# Binding a charged and greasy helical surface

A surface that mixes charged and hydrophobic side chains makes two demands on a binder. The hydrophobic groups need close cover from water, while nearby charges need polar partners if they are to be buried too. Our target, a Roadblock/LAMTOR2 domain-containing protein from the Asgard group, poses this problem on a largely helical site, and the binder is an antibody Fv.

Target sequence: MNNESINVTAEKLLQELMEKAGASDIVLTTEEGLPCCSVHEHKGSINVEGTAAMLIDTIRSISSLLALQSIDSQDNFRHMNIRTEQGSLLICRSDHFTMALKFKGQKARRAGLATQSAKRYLDEIEELFRIFF

Starting Fv: VH: EVQLVQSGRGLVRPGGSLRLSCAASGFSFSVLPMSWVRQGPGMGLEWVSTINDEGDETYYVDSVKGRFTISRDNSKDTLFLHMTSLRAEDTAVYYCAKLLVGNQGEALATSWGQGTLVTVSS VL: DIVMTQSPSTLSASVGDRVTITCRASQSIGNELAWYQQKPGKAPKLLMYKASSLYTGVPSRFSGSGSGTEFTLTISSLQTDDFATYYCQKSNIDTSTFGPGTKVEIK

Computed backbone of the complex, before any changes:
Amino acid sequence: MNNESINVTAEKLLQELMEKAGASDIVLTTEEGLPCCSVHEHKGSINVEGTAAMLIDTIRSISSLLALQSIDSQDNFRHMNIRTEQGSLLICRSDHFTMALKFKGQKARRAGLATQSAKRYLDEIEELFRIFF
Amino acid sequence: EVQLVQSGRGLVRPGGSLRLSCAASGFSFSVLPMSWVRQGPGMGLEWVSTINDEGDETYYVDSVKGRFTISRDNSKDTLFLHMTSLRAEDTAVYYCAKLLVGNQGEALATSWGQGTLVTVSS
Amino acid sequence: DIVMTQSPSTLSASVGDRVTITCRASQSIGNELAWYQQKPGKAPKLLMYKASSLYTGVPSRFSGSGSGTEFTLTISSLQTDDFATYYCQKSNIDTSTFGPGTKVEIK
Repeated sequence: MNNESINVTAEKLLQELMEKAGASDIVLTTEEGLPCCSVHEHKGSINVEGTAAMLIDTIRSISSLLALQSIDSQDNFRHMNIRTEQGSLLICRSDHFTMALKFKGQKARRAGLATQSAKRYLDEIEELFRIFF
Repeated sequence: EVQLVQSGRGLVRPGGSLRLSCAASGFSFSVLPMSWVRQGPGMGLEWVSTINDEGDETYYVDSVKGRFTISRDNSKDTLFLHMTSLRAEDTAVYYCAKLLVGNQGEALATSWGQGTLVTVSS
Repeated sequence: DIVMTQSPSTLSASVGDRVTITCRASQSIGNELAWYQQKPGKAPKLLMYKASSLYTGVPSRFSGSGSGTEFTLTISSLQTDDFATYYCQKSNIDTSTFGPGTKVEIK
């Protein structure tokens, strides 16, 4: 029995995206801040639960920043690419999920190119969960 | 955009063989199960076969068991149906379909190929 | 083995009519029923799942109801785009059964 759980299918989608995009880690979380699933090049490299919880705080902080810039308070980001000295974090949102993709080294320079791929995978995940949850 | 593009029509004599193909794009082919569904002239839909994402579990309607083989090549995002010992009643339009499957095994065909006409006649 | 039946086999209707199609399963299938629409020369497309949930992009004039062994698909106000054949389906990864179809024709 293959595709025995929706979560297994979601993990396989994230694994394929991680490999194609060159991400080192992907965390998928709900709008409530609970991790749905995650994939990693190296097990235990990041705090998954902490990442999921802090993504919600980030969304709220961005909403507040946008309001201070006189941007509609119901608006928020669709994606963000955060470039650091050592890497990048690409954050993409859908109606019910937030996906964070971590990039290291040279891959970080191309993290923005993964945005459309990440959005496509996020759409596949939305459809899967909408139908069966 | 999800696309399932099928091979062109086939004409074959009874007892003959034919291989159908279905090329996928716009979705994660390798992580989803796939199926074949056929429709005889003026007839309803009949499920033919299903294959899991890895290709190691296959299922068939009884009337084609031992004659048809479903397979996939995940490196080329392509689904196949190899048909042998063909009979006149196998004459149909054959559709490939992308499935989403739930935790209880419930399966939905969310996208369909354009169909391939297979005619088995003397 | 589950046998699916549909009634009527053919239905003549006019634009604006309320149309109801019935599907019966030979044993209880809970709410695990899907509906498909097929126009001549075209592939089928998914309309509804879990008996009553609309698939993405399907107009709200379509509705579904039922559980167990008896299910209905209703079109509240028939449009020209709705003349087609409708199939119910009970489907699992390891087996699938379609109903024989209901053809909706212009009166």

H: and L: mark heavy- and light-chain residues, numbered sequentially along each chain, and target residues carry no prefix. All structures and outcomes here are computed predictions, which real binding may not follow.

At the start, CDR-H1 and CDR-H2 meet K12, L13 and E16 on the target's N-terminal helix, and H:S28 also reaches R120 and E124. CDR-H3 touches S5 and I6 and, with the light chain, covers the C-terminal stretch from E127 to F132. Each trial is compared with the reference, the best design so far.

## Trial 1: CDR-H1 and CDR-H3

With H:G26→Y / H:N103→Y, the Fv is expected to be a much weaker binder. H:N103 packs against S5 and I6 and hydrogen-bonds to the I6 backbone, whereas tyrosine only grazes them, perhaps because its ring cannot fit where the compact amide does. Position H:26 skims R120 either way. The H:S28 bond to R120 and H:L100 packing on L128 also disappear.

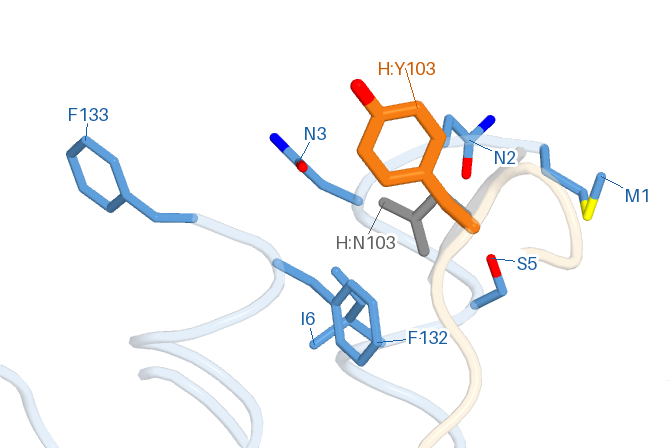
H:N103→Y near S5, I6 and F132, with the old side chain gray, the new one orange and target residues blue. Dashes in these pictures mark polar contacts in a single prediction; the description keeps to bonds found in a majority of the models.

## Trial 2: CDR-H2 and CDR-H3

H:E54→D / H:N103→P is expected to give a far weaker binder. No reliable pose emerges, so we can reason only from the old contacts. Aspartate shortens the side chain that forms a salt bridge with K12, while proline removes the amide at I6 and constrains the loop. Either could be costly.

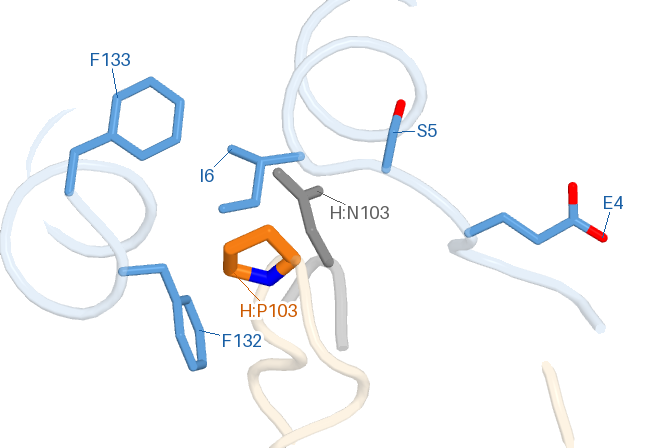
H:N103→P beside S5 and I6, with the variant laid onto the reference pose.

## Trial 3: CDR-H2 and the light framework

The pair H:E57→K / L:Y49→V is expected to make a stronger binder. H:E57 packs on M1 and bonds to its backbone, whereas lysine merely brushes N3. Valine keeps the tyrosine's packing on I131.

Elsewhere, H:L100 gains packing on I131 and L:K50 on F132, although H:D53 comes close to the like charge of E4. The smaller valine may let its neighbours settle around the hydrophobic patch, but neither edit is tested alone. Both carry forward into the new reference.

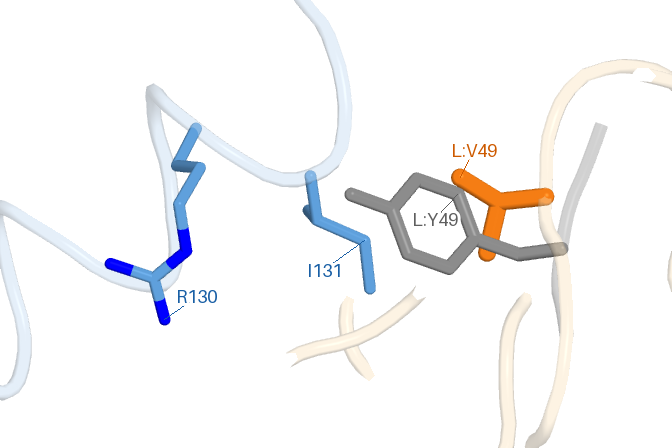
L:Y49→V beside R130 and I131.

## Trial 4: CDR-H1 and CDR-H3

After H:L32→D / H:N103→S, we expect a much weaker binder. The complex cannot be placed with confidence. Serine is polar but may be too short to replace asparagine at I6. H:L32 hardly reaches T9, so a charge there might do its harm by unsettling the loop itself.

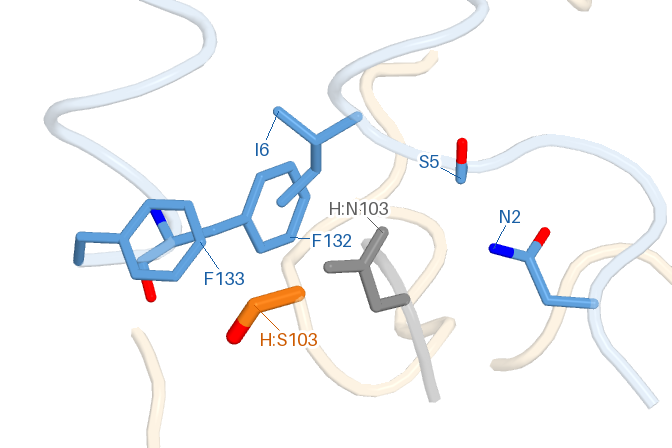
H:N103→S near S5 and I6, superimposed on the reference pose.

## Trial 5: CDR-H1 and CDR-H3

A far weaker binder is expected from H:P33→G / H:L100→Y. Leucine lies across E127, L128, I131 and F132. Tyrosine instead packs on I6 and L128 and bonds to the L128 backbone, while glycine loses proline's faint contact with E4.

The pose shifts, adding a salt bridge from H:E54 to K12 and a bond from the H:G102 backbone to T9, but pulling H:N103 off I6. The new polar contacts apparently do not make up for the lost fit.

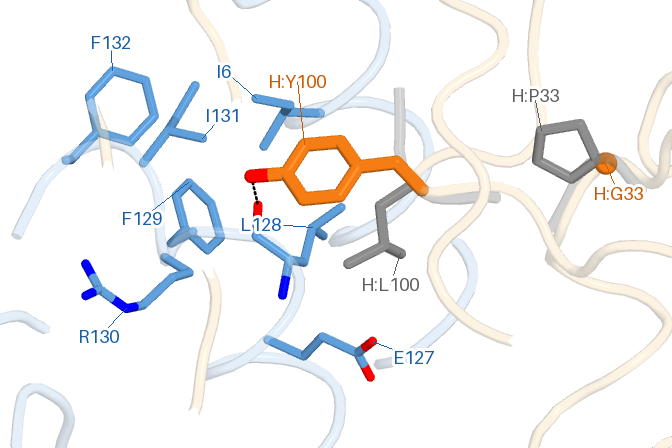
H:L100→Y / H:P33→G, with I6, L128, I131 and F132 among the target residues shown.

## Trial 6: CDR-H3

H:L100→I / H:G105→P yields what is expected to be a much weaker binder. Its pose is uncertain. Isoleucine stays hydrophobic but branches nearer the backbone, which may spoil the fit against L128 and F132. H:G105 only grazes N2, yet proline could deny the loop a shape that glycine allows.

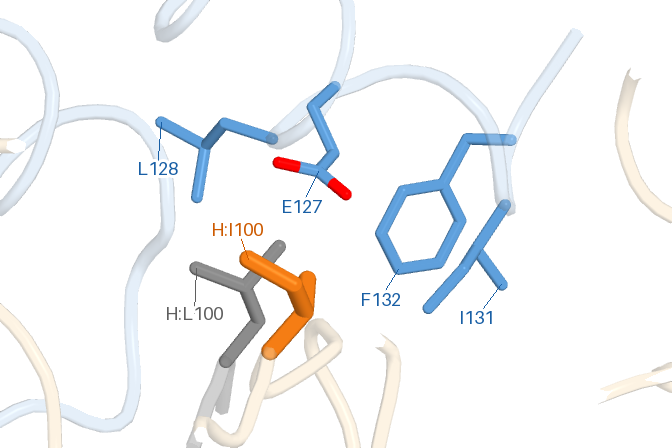
H:L100→I with E127, L128, I131 and F132.

## Trial 7: CDR-H3

The variant H:L100→Y / H:V101→W is expected to be a far weaker binder. Again there is no dependable pose. H:V101 lightly touches N2, E4, I6 and F132, and adjacent aromatic rings may crowd the space that it shares with leucine. Every replacement of H:L100 so far accompanies a large setback, though always alongside another edit.

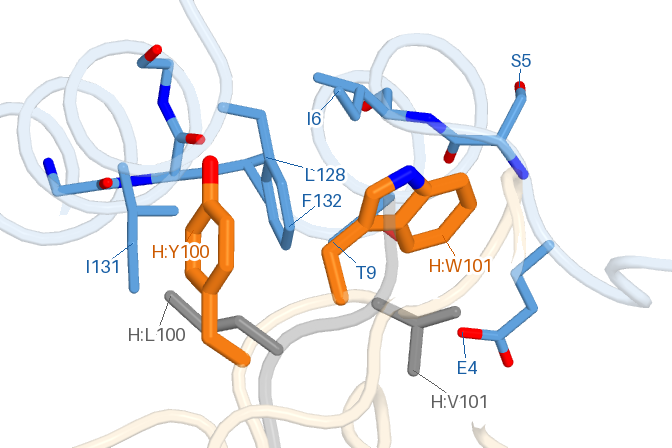
H:L100→Y / H:V101→W laid onto the reference pose, near I6, L128 and F132.

## Trial 8: CDR-H1

For H:F27→W / H:S28→M, the expectation is a much weaker binder. No trustworthy complex is predicted. H:S28 hydrogen-bonds to E16 and E124 and also engages E124 through its backbone. Methionine has no hydroxyl to offer these acids, and tryptophan enlarges a neighbour that only skims R120 and E124.

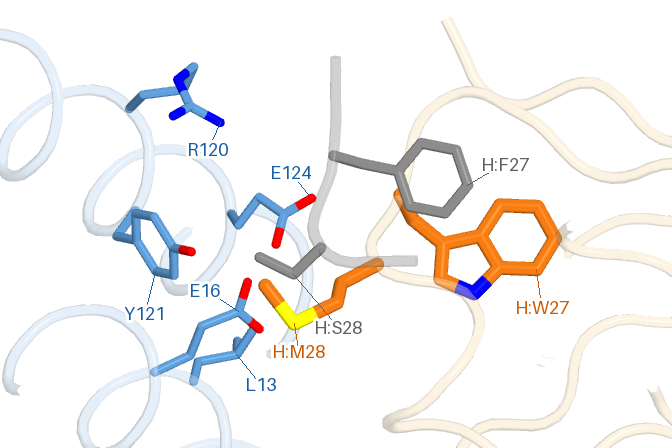
H:F27→W / H:S28→M with E16, R120 and E124.

## Trial 9: CDR-H1 and CDR-L3

Introducing H:S30→F / L:I93→L is expected to produce a far weaker binder. The serine's hydrogen bond to E16 gives way to phenylalanine packing, and H:V31 gains contact with T9. Neither residue at L:93 touches the target steadily. Covering a carboxylate with a nonpolar ring is a plausible cost, since it displaces water without replacing its hydrogen bonds.

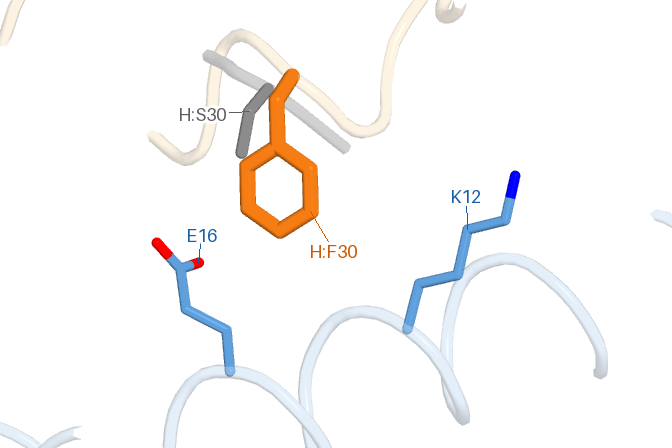
H:S30→F beside K12 and E16.

## Trial 10: CDR-H2 and CDR-L2

We expect H:K57→R / L:K50→Y to make a much weaker binder. L:K50 packs on F132 and bonds to its backbone, whereas tyrosine packs on I131 instead. Arginine at H:57 finds no steady partner, losing the slight contact with N3.

H:L100 also leaves I131 and F132, and H:N103 stops packing on I6. Looser cover of these hydrophobic residues may outweigh the new contacts of L:Y55 with R130 and L:I93 with E4.

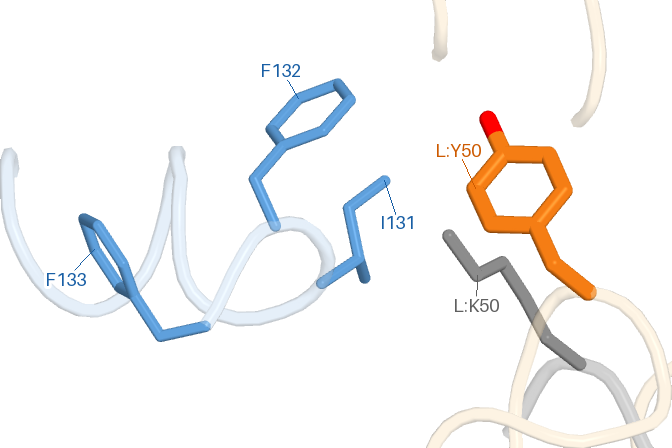
L:K50→Y near I131, F132 and F133.

## Trial 11: CDR-H1 and the base of CDR-H3

With H:S28→L / H:K98→Y, a far weaker binder is expected. The pose is unresolved, but both edits remove partners for target acids: the hydroxyl by E16 and E124, and the positive charge that pairs with E127. Neither replacement offers the same chemistry.

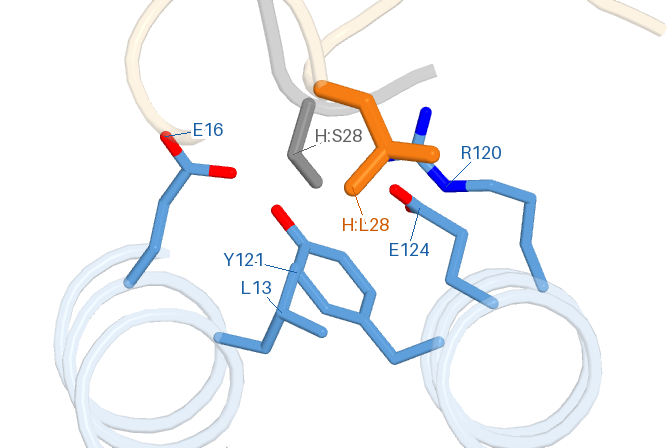
H:S28→L near E16 and E124, overlaid on the reference pose.

## Trial 12: CDR-H2 and CDR-H3

H:K57→R / H:L108→D is expected to leave the Fv a much weaker binder. Aspartate trades leucine's packing on I131 and F132 for a salt bridge with R130, while arginine again makes no lasting contact. The pose shifts, and H:L100 comes off I131 and F132 too.

A salt bridge seems poor payment for that hydrophobic cover. However, trial 10 shares both H:K57→R and the H:L100 losses, so the arginine may contribute.

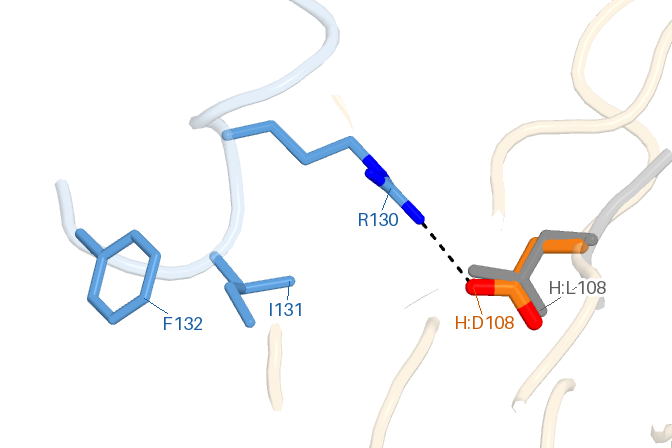
H:L108→D beside R130, I131 and F132.

## Trial 13: CDR-H3

The combination H:G105→Y / H:L108→M is expected to be a far weaker binder. It has no convincing pose. Methionine is hydrophobic, but its flexible chain may fit I131 and F132 less well than leucine. Tyrosine, like proline earlier, replaces a glycine near N2 that the loop may need for its shape.

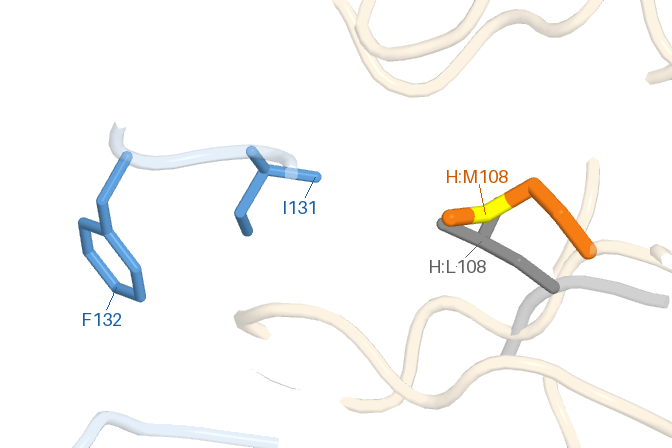
H:L108→M with I131 and F132.

## Trial 14: CDR-H1

From H:V31→L / H:P33→A we expect a much weaker binder. Valine packs on K12, L13 and E16, while leucine retains only K12 and L13. Alanine loses the light touch on E4, and L:K50 no longer packs on F132. These modest changes do not readily explain so large a drop.

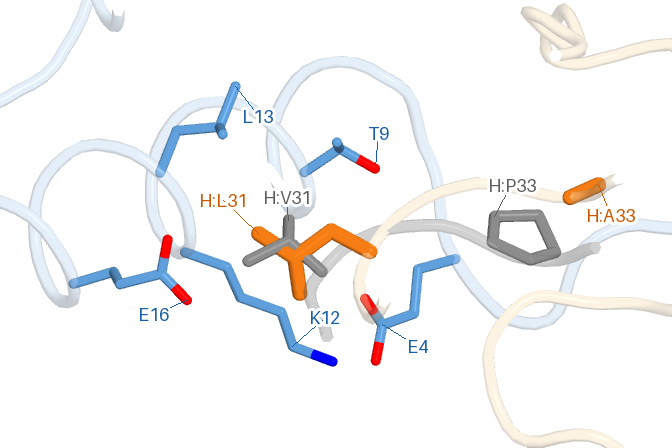
H:V31→L / H:P33→A with E4, T9, K12, L13 and E16.

## Trial 15: CDR-H1

H:S28→Y / H:V31→I gives a design expected to be a far weaker binder. Its placement is uncertain. Tyrosine keeps a hydroxyl but holds it much farther out, probably beyond the spot where serine links E16 and E124. Isoleucine adds bulk where valine already meets K12, L13 and E16.

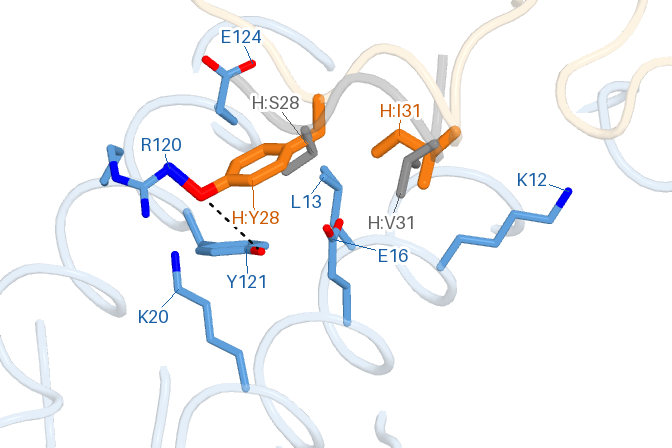
H:S28→Y / H:V31→I near K12, L13, E16 and E124.

## Trial 16: CDR-H1 and CDR-L2

With H:G26→E / L:Y55→I, the Fv is expected to be a stronger binder. Isoleucine keeps the packing on I131 but gives up tyrosine's hydrogen bond to E127. Glutamate, like glycine, only skims R120, so any benefit from its charge would be at longer range.

H:T110 now packs on I131 as H:L100 and H:L108 leave it, and H:S30 loses its bond to E16. The contacts do not clearly explain the gain or show which edit supplies it. Both edits enter the reference.

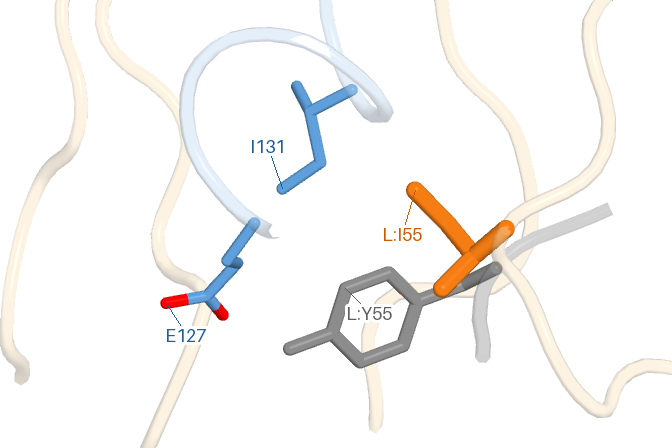
L:Y55→I beside E127 and I131.

## Trial 17: CDR-H1 and CDR-H3

The edits H:S28→R / H:T110→N are expected to make a much weaker binder. Arginine replaces serine's hydrogen bonds with salt bridges to E16 and E124 and packs on L13 and E124. Asparagine barely reaches I131, where threonine packs.

The pose shifts: H:K98 and H:L100 lose E127, and H:V31 exchanges K12 for T9, although H:L100 regains I131. Arginine has a suitable charge, but accommodating its length may cost contacts elsewhere.

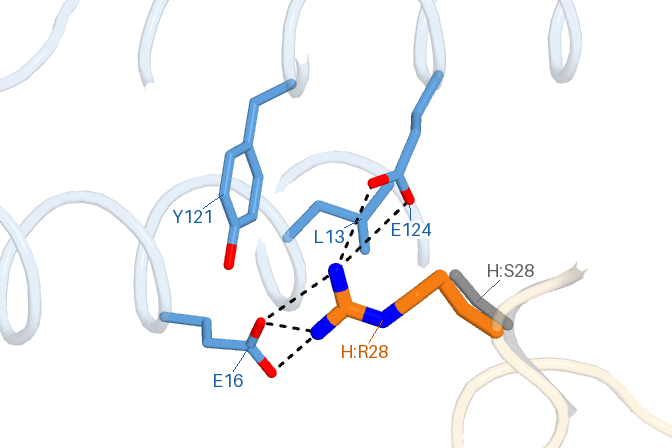
H:S28→R with L13, E16, Y121 and E124, the old binder laid onto the new pose.

## What the target asks of a binder

The best design is the reference from trial 16, carrying H:G26→E / H:E57→K / L:Y49→V / L:Y55→I. It is expected to be a much stronger binder than the starting Fv, and its interface is predicted with confidence.

Final Fv: VH: EVQLVQSGRGLVRPGGSLRLSCAASEFSFSVLPMSWVRQGPGMGLEWVSTINDEGDKTYYVDSVKGRFTISRDNSKDTLFLHMTSLRAEDTAVYYCAKLLVGNQGEALATSWGQGTLVTVSS VL: DIVMTQSPSTLSASVGDRVTITCRASQSIGNELAWYQQKPGKAPKLLMVKASSLITGVPSRFSGSGSGTEFTLTISSLQTDDFATYYCQKSNIDTSTFGPGTKVEIK

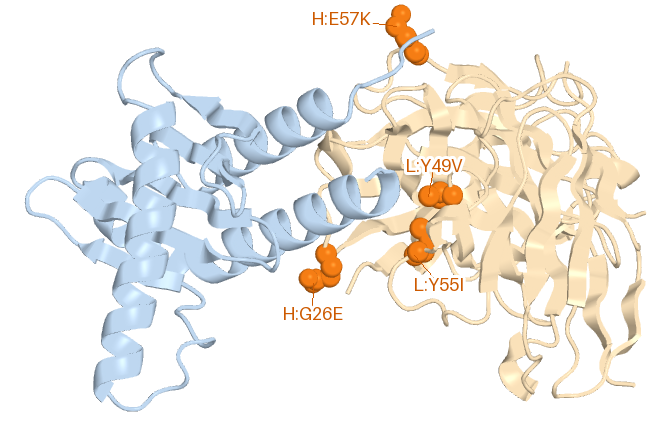
The final complex, with the target pale blue, the binder pale orange and side chains that differ from the start as orange spheres.

Because edits come in pairs, preferences at single positions remain inferences. On the polar side, the predictions favor a small hydroxyl at H:28 for E16 and E124, an acid at H:53 for K12, and a lysine at H:98 for E127. They favor a compact amide at H:103 for the I6 backbone and valine at H:31 against K12, L13 and E16.

At the C-terminal patch, they favor leucine at H:100 against E127, L128 and F132, with H:L108, H:E106 and L:K50 also covering F132. Modest branched side chains at L:55 and H:110 suit I131, valine is accommodated at L:49, and L:T56 supplies a hydrogen bond to R130.

The predictions argue against extra bulk in CDR-H1's contact positions or in CDR-H3, against replacing the loop residues H:P33 and H:G105, and against gaining a salt bridge at the expense of the surrounding fit.